Side-chain edits in a minibinder against a four-helix bundle protein

The starting design is an 86-residue minibinder that lays its first two helices against a four-helix bundle protein from Chitinophagaceae. All structures and outcomes here are model predictions, and experiments might show different effects on binding.

Target sequence: MFLKLNHQKLDVYDASQRLVFECYKLCKSLPPEERFGMISQVRRAALSIHLNISEGASRKSQTERKRYYEIARGSIVELDASLDVANSLNYIRKEDISDLGKAIIRCFQILSGLMR

Starting binder sequence: DDLEFLIEIISDFYDELKAKAIKNGGKDIKKYTKQFLKFSRSFYKEINGSGNFDLDYDDLEKKFENFSIKTFDKIYEIVIKKIKSQ

This is the structural model for those sequences.
């Protein structure tokens, strides 16, 4: 009860670290021609998600925390859209990135809860 | 290679934190150093399983009288060296 919000902050921190790991692992499967395109975009989005979650967790103001969490959630949507493009280009199959998908869903769900 | 993979993630995270620290005039350098060490420890454990990645912020703070961007750079080098020595 007393630590419910603290547990959610720890859970989303851990989920976003998993998300970073899975994104970098995914990028090893992308073709080298995407180094400065999709690879760069995916890596930057993953780090942005984790950094904004970390910033939000450190803020005392609920309004400031919500702002950082909104940015992180927006970066998750951007990441998911990039993965749709990667799938359409046949770089990946959704079945092969299920652990990343789990991390995306978990981050999104926890952030949405924290922003209420 | 797990070692190269770990170094790549850690270095990218370091670069992002350093950019934020420079942008705010170094005010949050201690906070970003703590984030960097926590991140590095967690990823070291993720890739290597168990293992002794015992670079604690409080121990490092005692070694450095002033925390600056230059101090952060030195801590980055210590982390990379420790990872490579495993």
């Amino acid at each position: 009860m007393f630590l419910k919000l603290n547990h959610q902050k720890l859970d989303v921190y851990d989920a976003s670290q998993r998300l970073v790991f899975e994104c970098y692992k995914l990028c090893k499967s992308l073709p080298p021609e995407e180094r400065f395109g999709m690879i760069s975009q995916v890596r930057r989005a993953a780090l942005s998600i984790h950094l904004n979650i970390s910033e939000g967790a450190s803020r005392k103001s609920q309004t400031e925390r919500k702002r950082y969490y909104e940015i992180a959630r927006g970066s998750i949507v951007e990441l998911d859209a990039s993965l749709d493009v990667a799938n359409s280009l046949n770089y990946i199959r959704k079945e092969d990135i299920s652990d990343l998908g789990k991390a995306i869903i978990r981050c999104f769900q926890i952030l949405s809860g924290l922003m209420r | 290679d797990d070692l190269e993979f770990l170094i790549e993630i850690i270095s990218d995270f370091y670069d992002e934190l350093k950019a934020k620290a420079i942008k705010n005039g170094g005010k949050d350098i201690k906070k970003y150093t703590k984030q960097f060490l926590k991140f590095s420890r967690s990823f070291y454990k993720e890739i290597n399983g168990s293992g002794n990645f015992d670079l604690d912020y409080d121990d490092l703070e005692k070694k450095f009288e002033n925390f600056s961007i230059k101090t952060f750079d030195k801590i980055y080098e210590i982390v990379i060296k420790k990872i490579k020595s495993q």

On binder helix 1, Phe5, Ile9 and Asp12 gather around target Tyr24, while Phe13, Leu17 and Lys20 meet target Leu51. On helix 2, Phe39 rests on target His50, and Phe43 and Ile47 on target Phe21. Binder Glu8, Glu16, Lys31 and Glu46 form salt bridges with target Arg43, Arg44, Glu55 and Arg18, respectively. Each step edits the current lead, initially this design, and is compared with it.

The first step changes binder Glu16 to Met. The glutamate pairs with target Arg44 and touches Leu51. The variant is a better predicted binder and becomes the current lead. Met16 lies against target Leu47 and Ser48, and binder Phe13 also reaches Leu47. A flexible nonpolar chain probably gains more by covering this patch than the salt bridge provided.

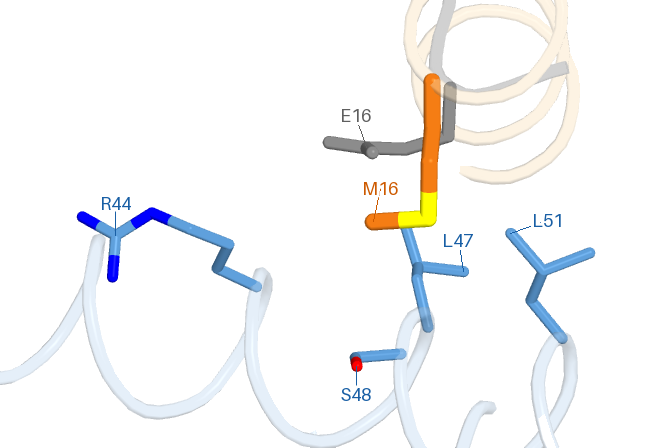
Glu16 to Met beside target Arg44, Leu47, Ser48 and Leu51, with the old side chain gray, the new one orange and target residues blue. Here and below, any dashes link polar atoms that lie close in one sampled model; only those that persist from model to model count as bonds in the text.

Binder Phe39, which contacts target Leu47 and His50, is next changed to Tyr. This gives a poorer predicted binder, and Phe39 stays. The tyrosine keeps His50 but trades Leu47 for Leu51 and Ser54, while binder Phe5 loses target Phe21 and Tyr24. The added hydroxyl finds no hydrogen bond with the target, and accommodating it may shift the helices.

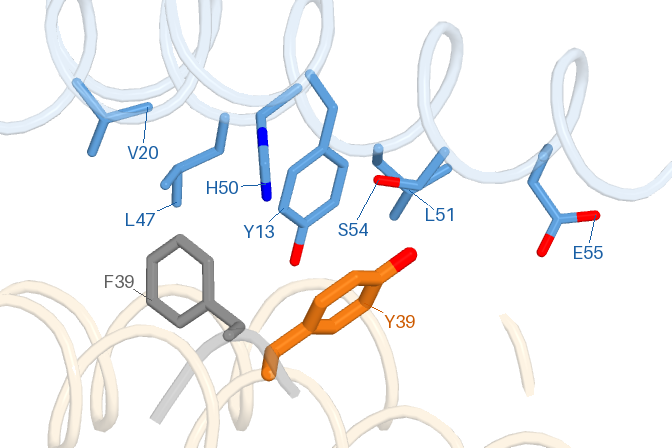
Phe39 to Tyr among target residues including Leu47, His50, Leu51 and Ser54.

On helix 2, Gln35 only grazes target Leu51, Ser54 and Glu55. Changing Gln35 to Phe yields a better predicted binder, which takes over as the current lead. The ring settles against all three and Ser58, and binder Tyr32 gains a hydrogen bond to target Glu55. A broad, rigid side chain seems to fill space that glutamine leaves open.

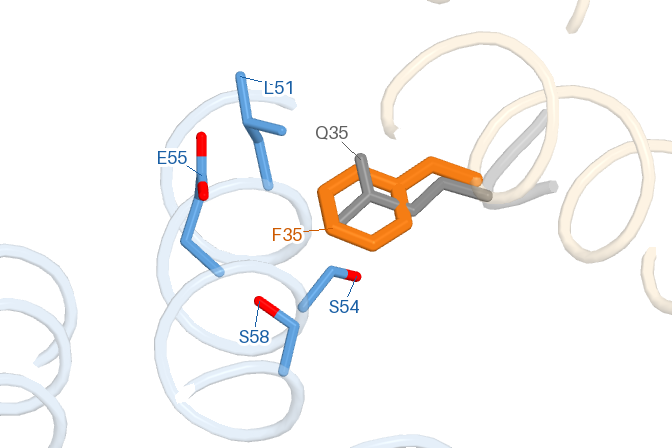
Gln35 to Phe with target Leu51, Ser54, Glu55 and Ser58.

The next step combines binder Leu17 to Ile with Phe39 to Leu, at positions touching target Leu51 and His50, respectively. The result is a poorer predicted binder, so neither edit is kept. Ile17 still meets Leu51, but Leu39 hardly reaches His50 or Leu51. Losing the ring is a plausible cause, although the two edits cannot be separated.

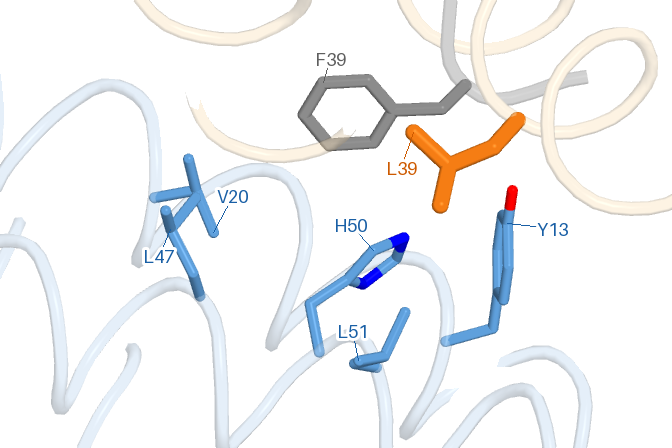
Phe39 to Leu near target residues including Leu47, His50 and Leu51.

Binder Lys38 lies against target Tyr13. With Lys38 changed to Glu, the design is an equally good predicted binder, and the current lead stands. Glutamate keeps the contact, which suggests that it depends on the side chain's carbon stem more than its charge.

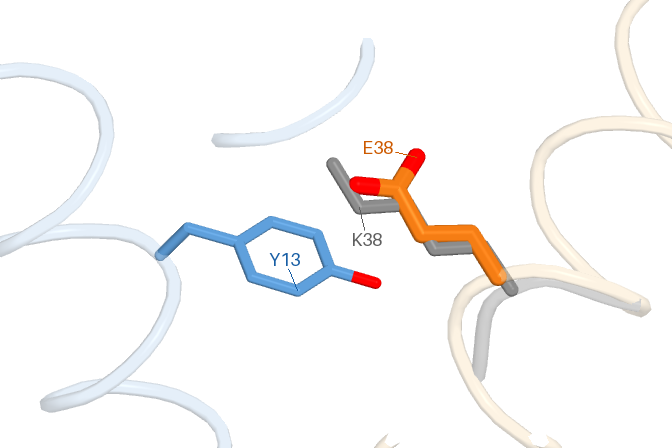
Lys38 to Glu beside target Tyr13.

Binder Ala19 has no lasting contact with the target. Changing Ala19 to Glu makes neither a better nor a poorer predicted binder, and the edit is dropped. Glu19 does form a salt bridge with target Arg44, but water probably competes well for both charges.

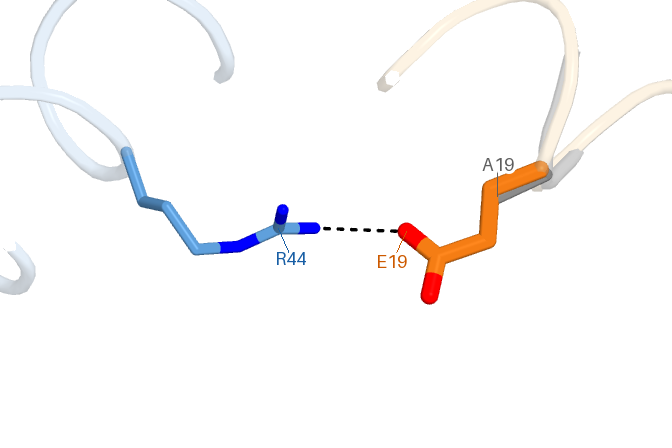
Ala19 to Glu with target Arg44.

Another step changes binder Leu17, which rests on target Leu51, to Gln. The variant is a poorer predicted binder and is set aside. The glutamine scarcely meets Leu51, and binder Lys20 loses its contact there too. A polar amide is probably ill suited to this nonpolar cluster.

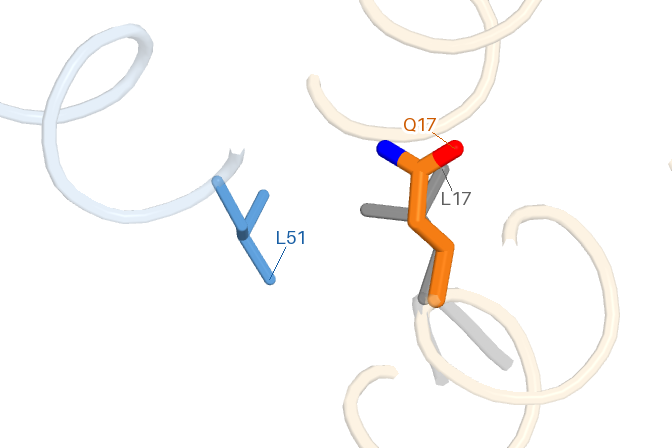
Leu17 to Gln beside target Leu51.

Binder Ile9 to Val and Leu17 to Ala together shorten side chains that touch target Tyr24 and Leu51, respectively. The pair leaves a comparable predicted binder and is not adopted. Val9 retains Tyr24, and although Ala17 has little contact with Leu51, binder Tyr32 now leans on it, perhaps compensating. Glutamine's cost at position 17 may therefore reflect polarity more than lost contact.

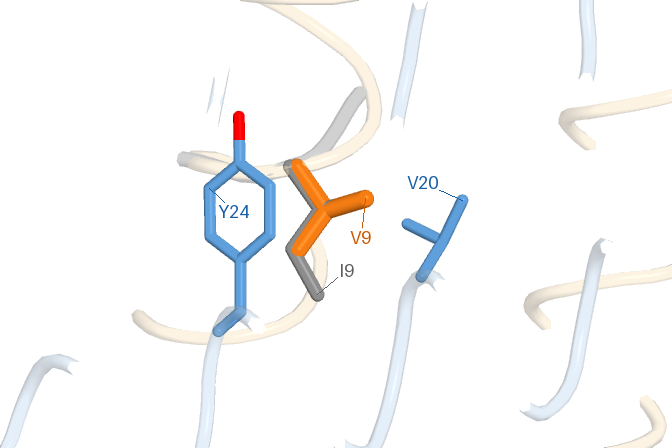
Ile9 to Val with target Val20 and Tyr24.

Binder Phe43, spanning target Gln17, Val20 and Phe21, is then changed to Tyr. As a predicted binder the design is about unchanged, so Phe43 remains. Tyr43 makes a hydrogen bond to the backbone of target Gln17 but loses Val20, and the two effects may cancel.

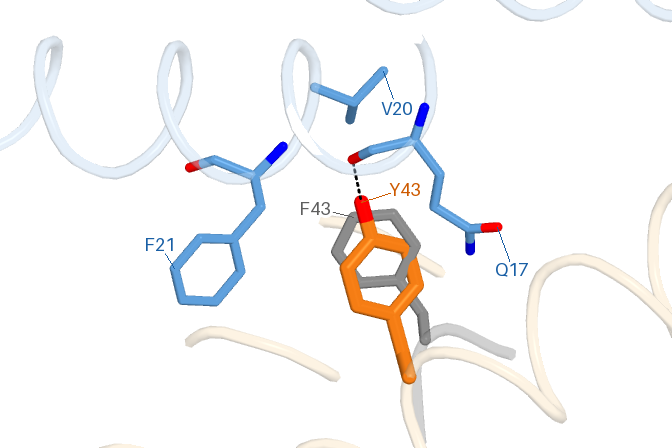
Phe43 to Tyr with target Gln17, Val20 and Phe21.

The following step pairs binder Phe13 to Val with Phe35 to Ile. The first ring covers target Leu47, His50 and Leu51, and the second Leu51, Ser54, Glu55 and Ser58. This variant is a far poorer predicted binder, and both rings are retained. Val13 reaches only Leu47, and Ile35 holds no consistent contact. Shorter, branched side chains apparently leave the surface around Leu51 uncovered, though each edit's share is unknown.

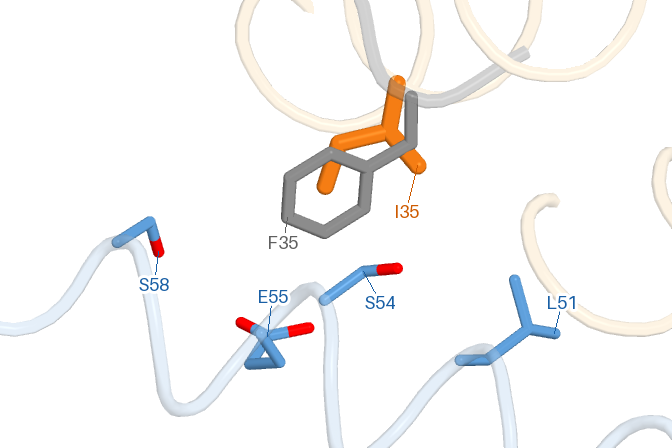
Phe35 to Ile with target Leu51, Ser54, Glu55 and Ser58.

Binder Phe5 sits against target Phe21, Tyr24, Lys25 and Lys28. Changing Phe5 to Gln produces a similar predicted binder, leaving the current lead in place. Gln5 still touches Phe21 and Tyr24 and forms hydrogen bonds to Lys28 and the Phe21 backbone. These polar contacts may offset the missing ring.

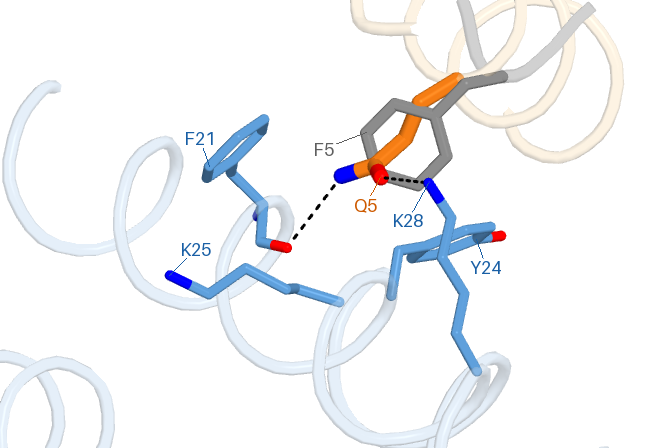
Phe5 to Gln with target Phe21, Tyr24, Lys25 and Lys28.

Binder Phe43 to Met and Glu46 to Ile are tried together. The phenylalanine contacts target Gln17, Val20 and Phe21, and the glutamate pairs with Arg18. A better predicted binder results, and both edits enter the current lead. Met43 keeps all three contacts, while Ile46 gives up the salt bridge to lie against target Gln17, Arg18 and Phe21. Binder Phe39 also gains target Val20, and binder Ser42 a hydrogen bond to target Gln17. Closer nonpolar packing is the likely benefit, but neither edit can be credited alone.

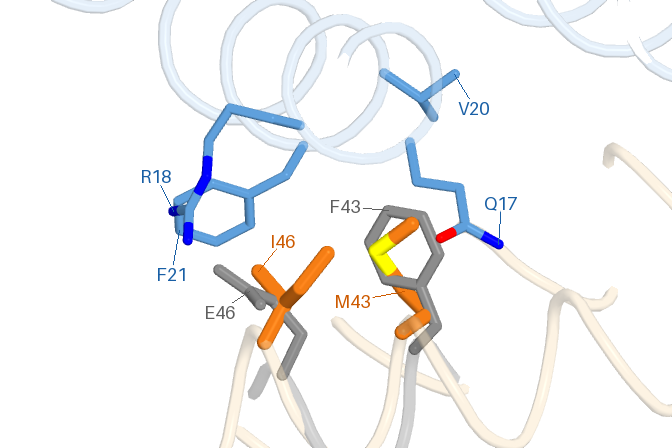
Phe43 to Met and Glu46 to Ile with target Gln17, Arg18, Val20 and Phe21.

Binder Asp12, which presses on target Tyr24 and forms a hydrogen bond with it, is changed to Asn. The design is much the same as a predicted binder, and Asp12 stays. Asparagine preserves the hydrogen bond, so the charge appears dispensable.

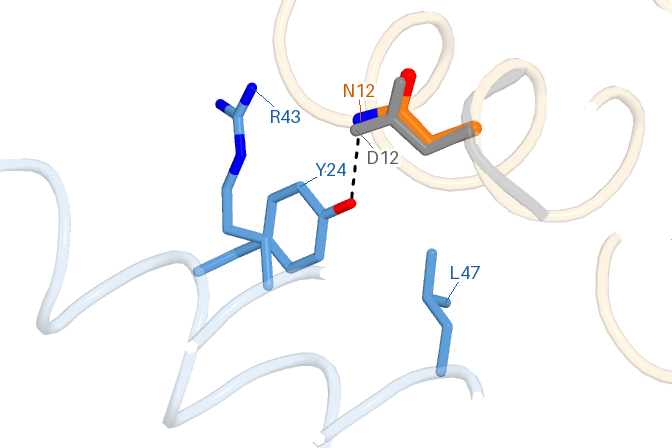
Asp12 to Asn with target Tyr24, Arg43 and Leu47.

Binder Lys38 to Glu, at the contact with target Tyr13, is now combined with Asp59 to Ser, on helix 3 and clear of the target. This too is an equivalent predicted binder, and neither edit is carried forward. Glu38 again meets Tyr13 and Ser59 stays off the interface, consistent with the lack of effect.

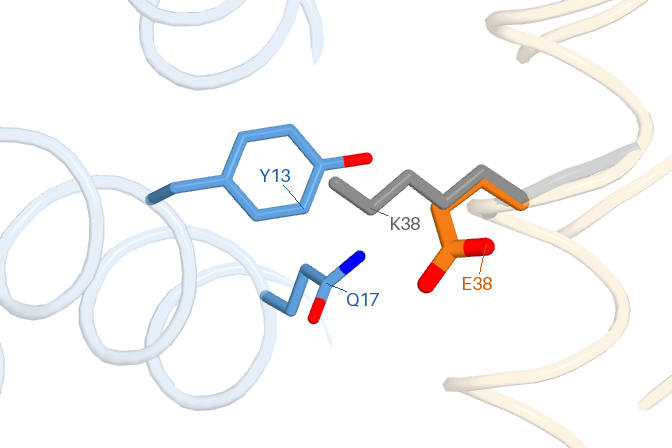
Lys38 to Glu with target Tyr13 and Gln17.

The next step joins binder Ala19 to Glu with Glu65 to Pro, the latter in a loop. Neither original residue holds a contact with the target. The outcome is a far poorer predicted binder, which is discarded. The model cannot place it reliably on the target, so contacts offer no explanation. Since Glu19 alone was neutral in an earlier lead, suspicion falls on proline, whose restricted backbone may disturb the binder's fold.

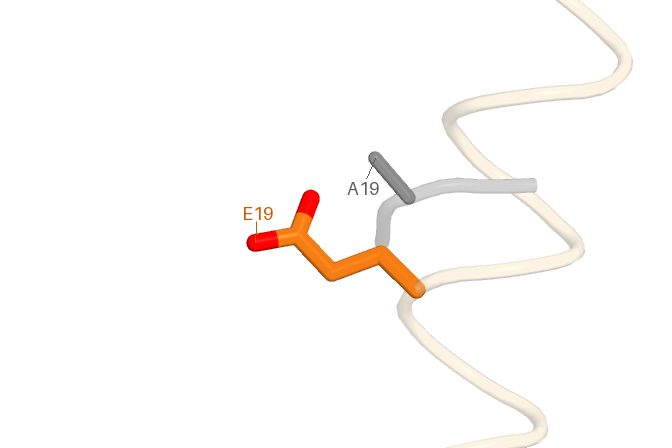
Ala19 to Glu, with the variant laid onto the earlier design's pose and no target residue near enough to draw.

Binder Ser50, a loop residue with no regular target contact, is changed to Asp. The variant is no better or poorer a predicted binder and is not kept. Asp50 also stays off the target, which probably explains the indifference.

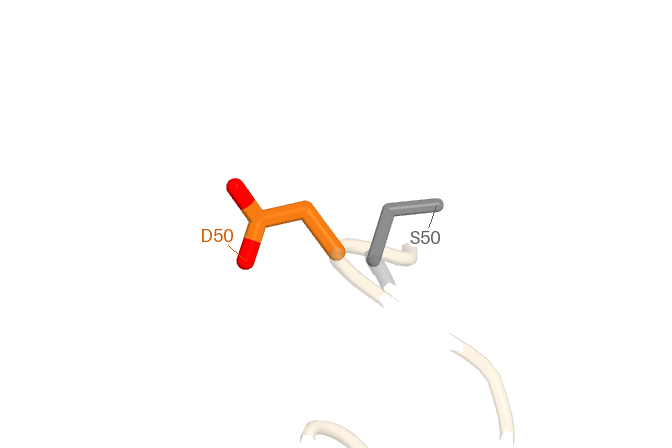
Ser50 to Asp, with no target residue near enough to draw.

The best design overall carries Glu16 to Met, Gln35 to Phe, Phe43 to Met and Glu46 to Ile. It is a far better predicted binder than the start, and its interface is modelled with confidence.

Final binder sequence: DDLEFLIEIISDFYDMLKAKAIKNGGKDIKKYTKFFLKFSRSMYKIINGSGNFDLDYDDLEKKFENFSIKTFDKIYEIVIKKIKSQ

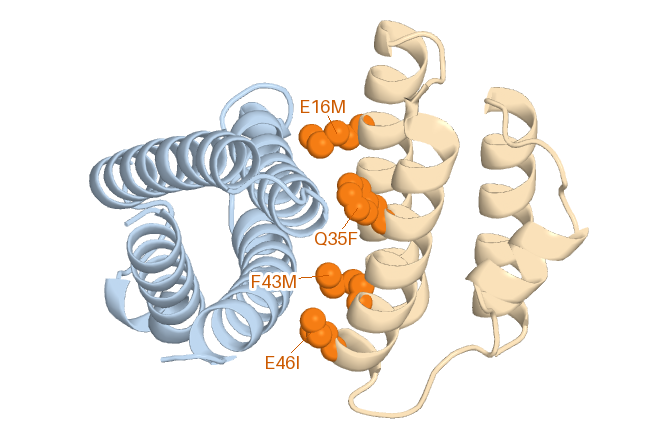
The final complex, with the target pale blue, the binder pale orange and side chains that differ from the start as orange spheres.

The predictions favor nonpolar coverage of two target patches. For the stretch from Leu47 to Ser58, they favor phenylalanines at binder positions 13, 35 and 39, methionine at 16 and a nonpolar residue at 17. For the patch around target Gln17, Val20 and Phe21, they favor methionine at binder position 43 together with isoleucine at 46, alongside Ile47. Near target Tyr24 they are more permissive, accepting Phe or Gln at binder position 5 and Asp or Asn at 12, and either charge serves at 38 against target Tyr13. Salt bridges to target Arg18 and Arg44 appear expendable. The predictions argue against tyrosine at binder position 39, glutamine at 17 and, less certainly because those edits came in pairs, smaller replacements for the three central rings or proline at 65.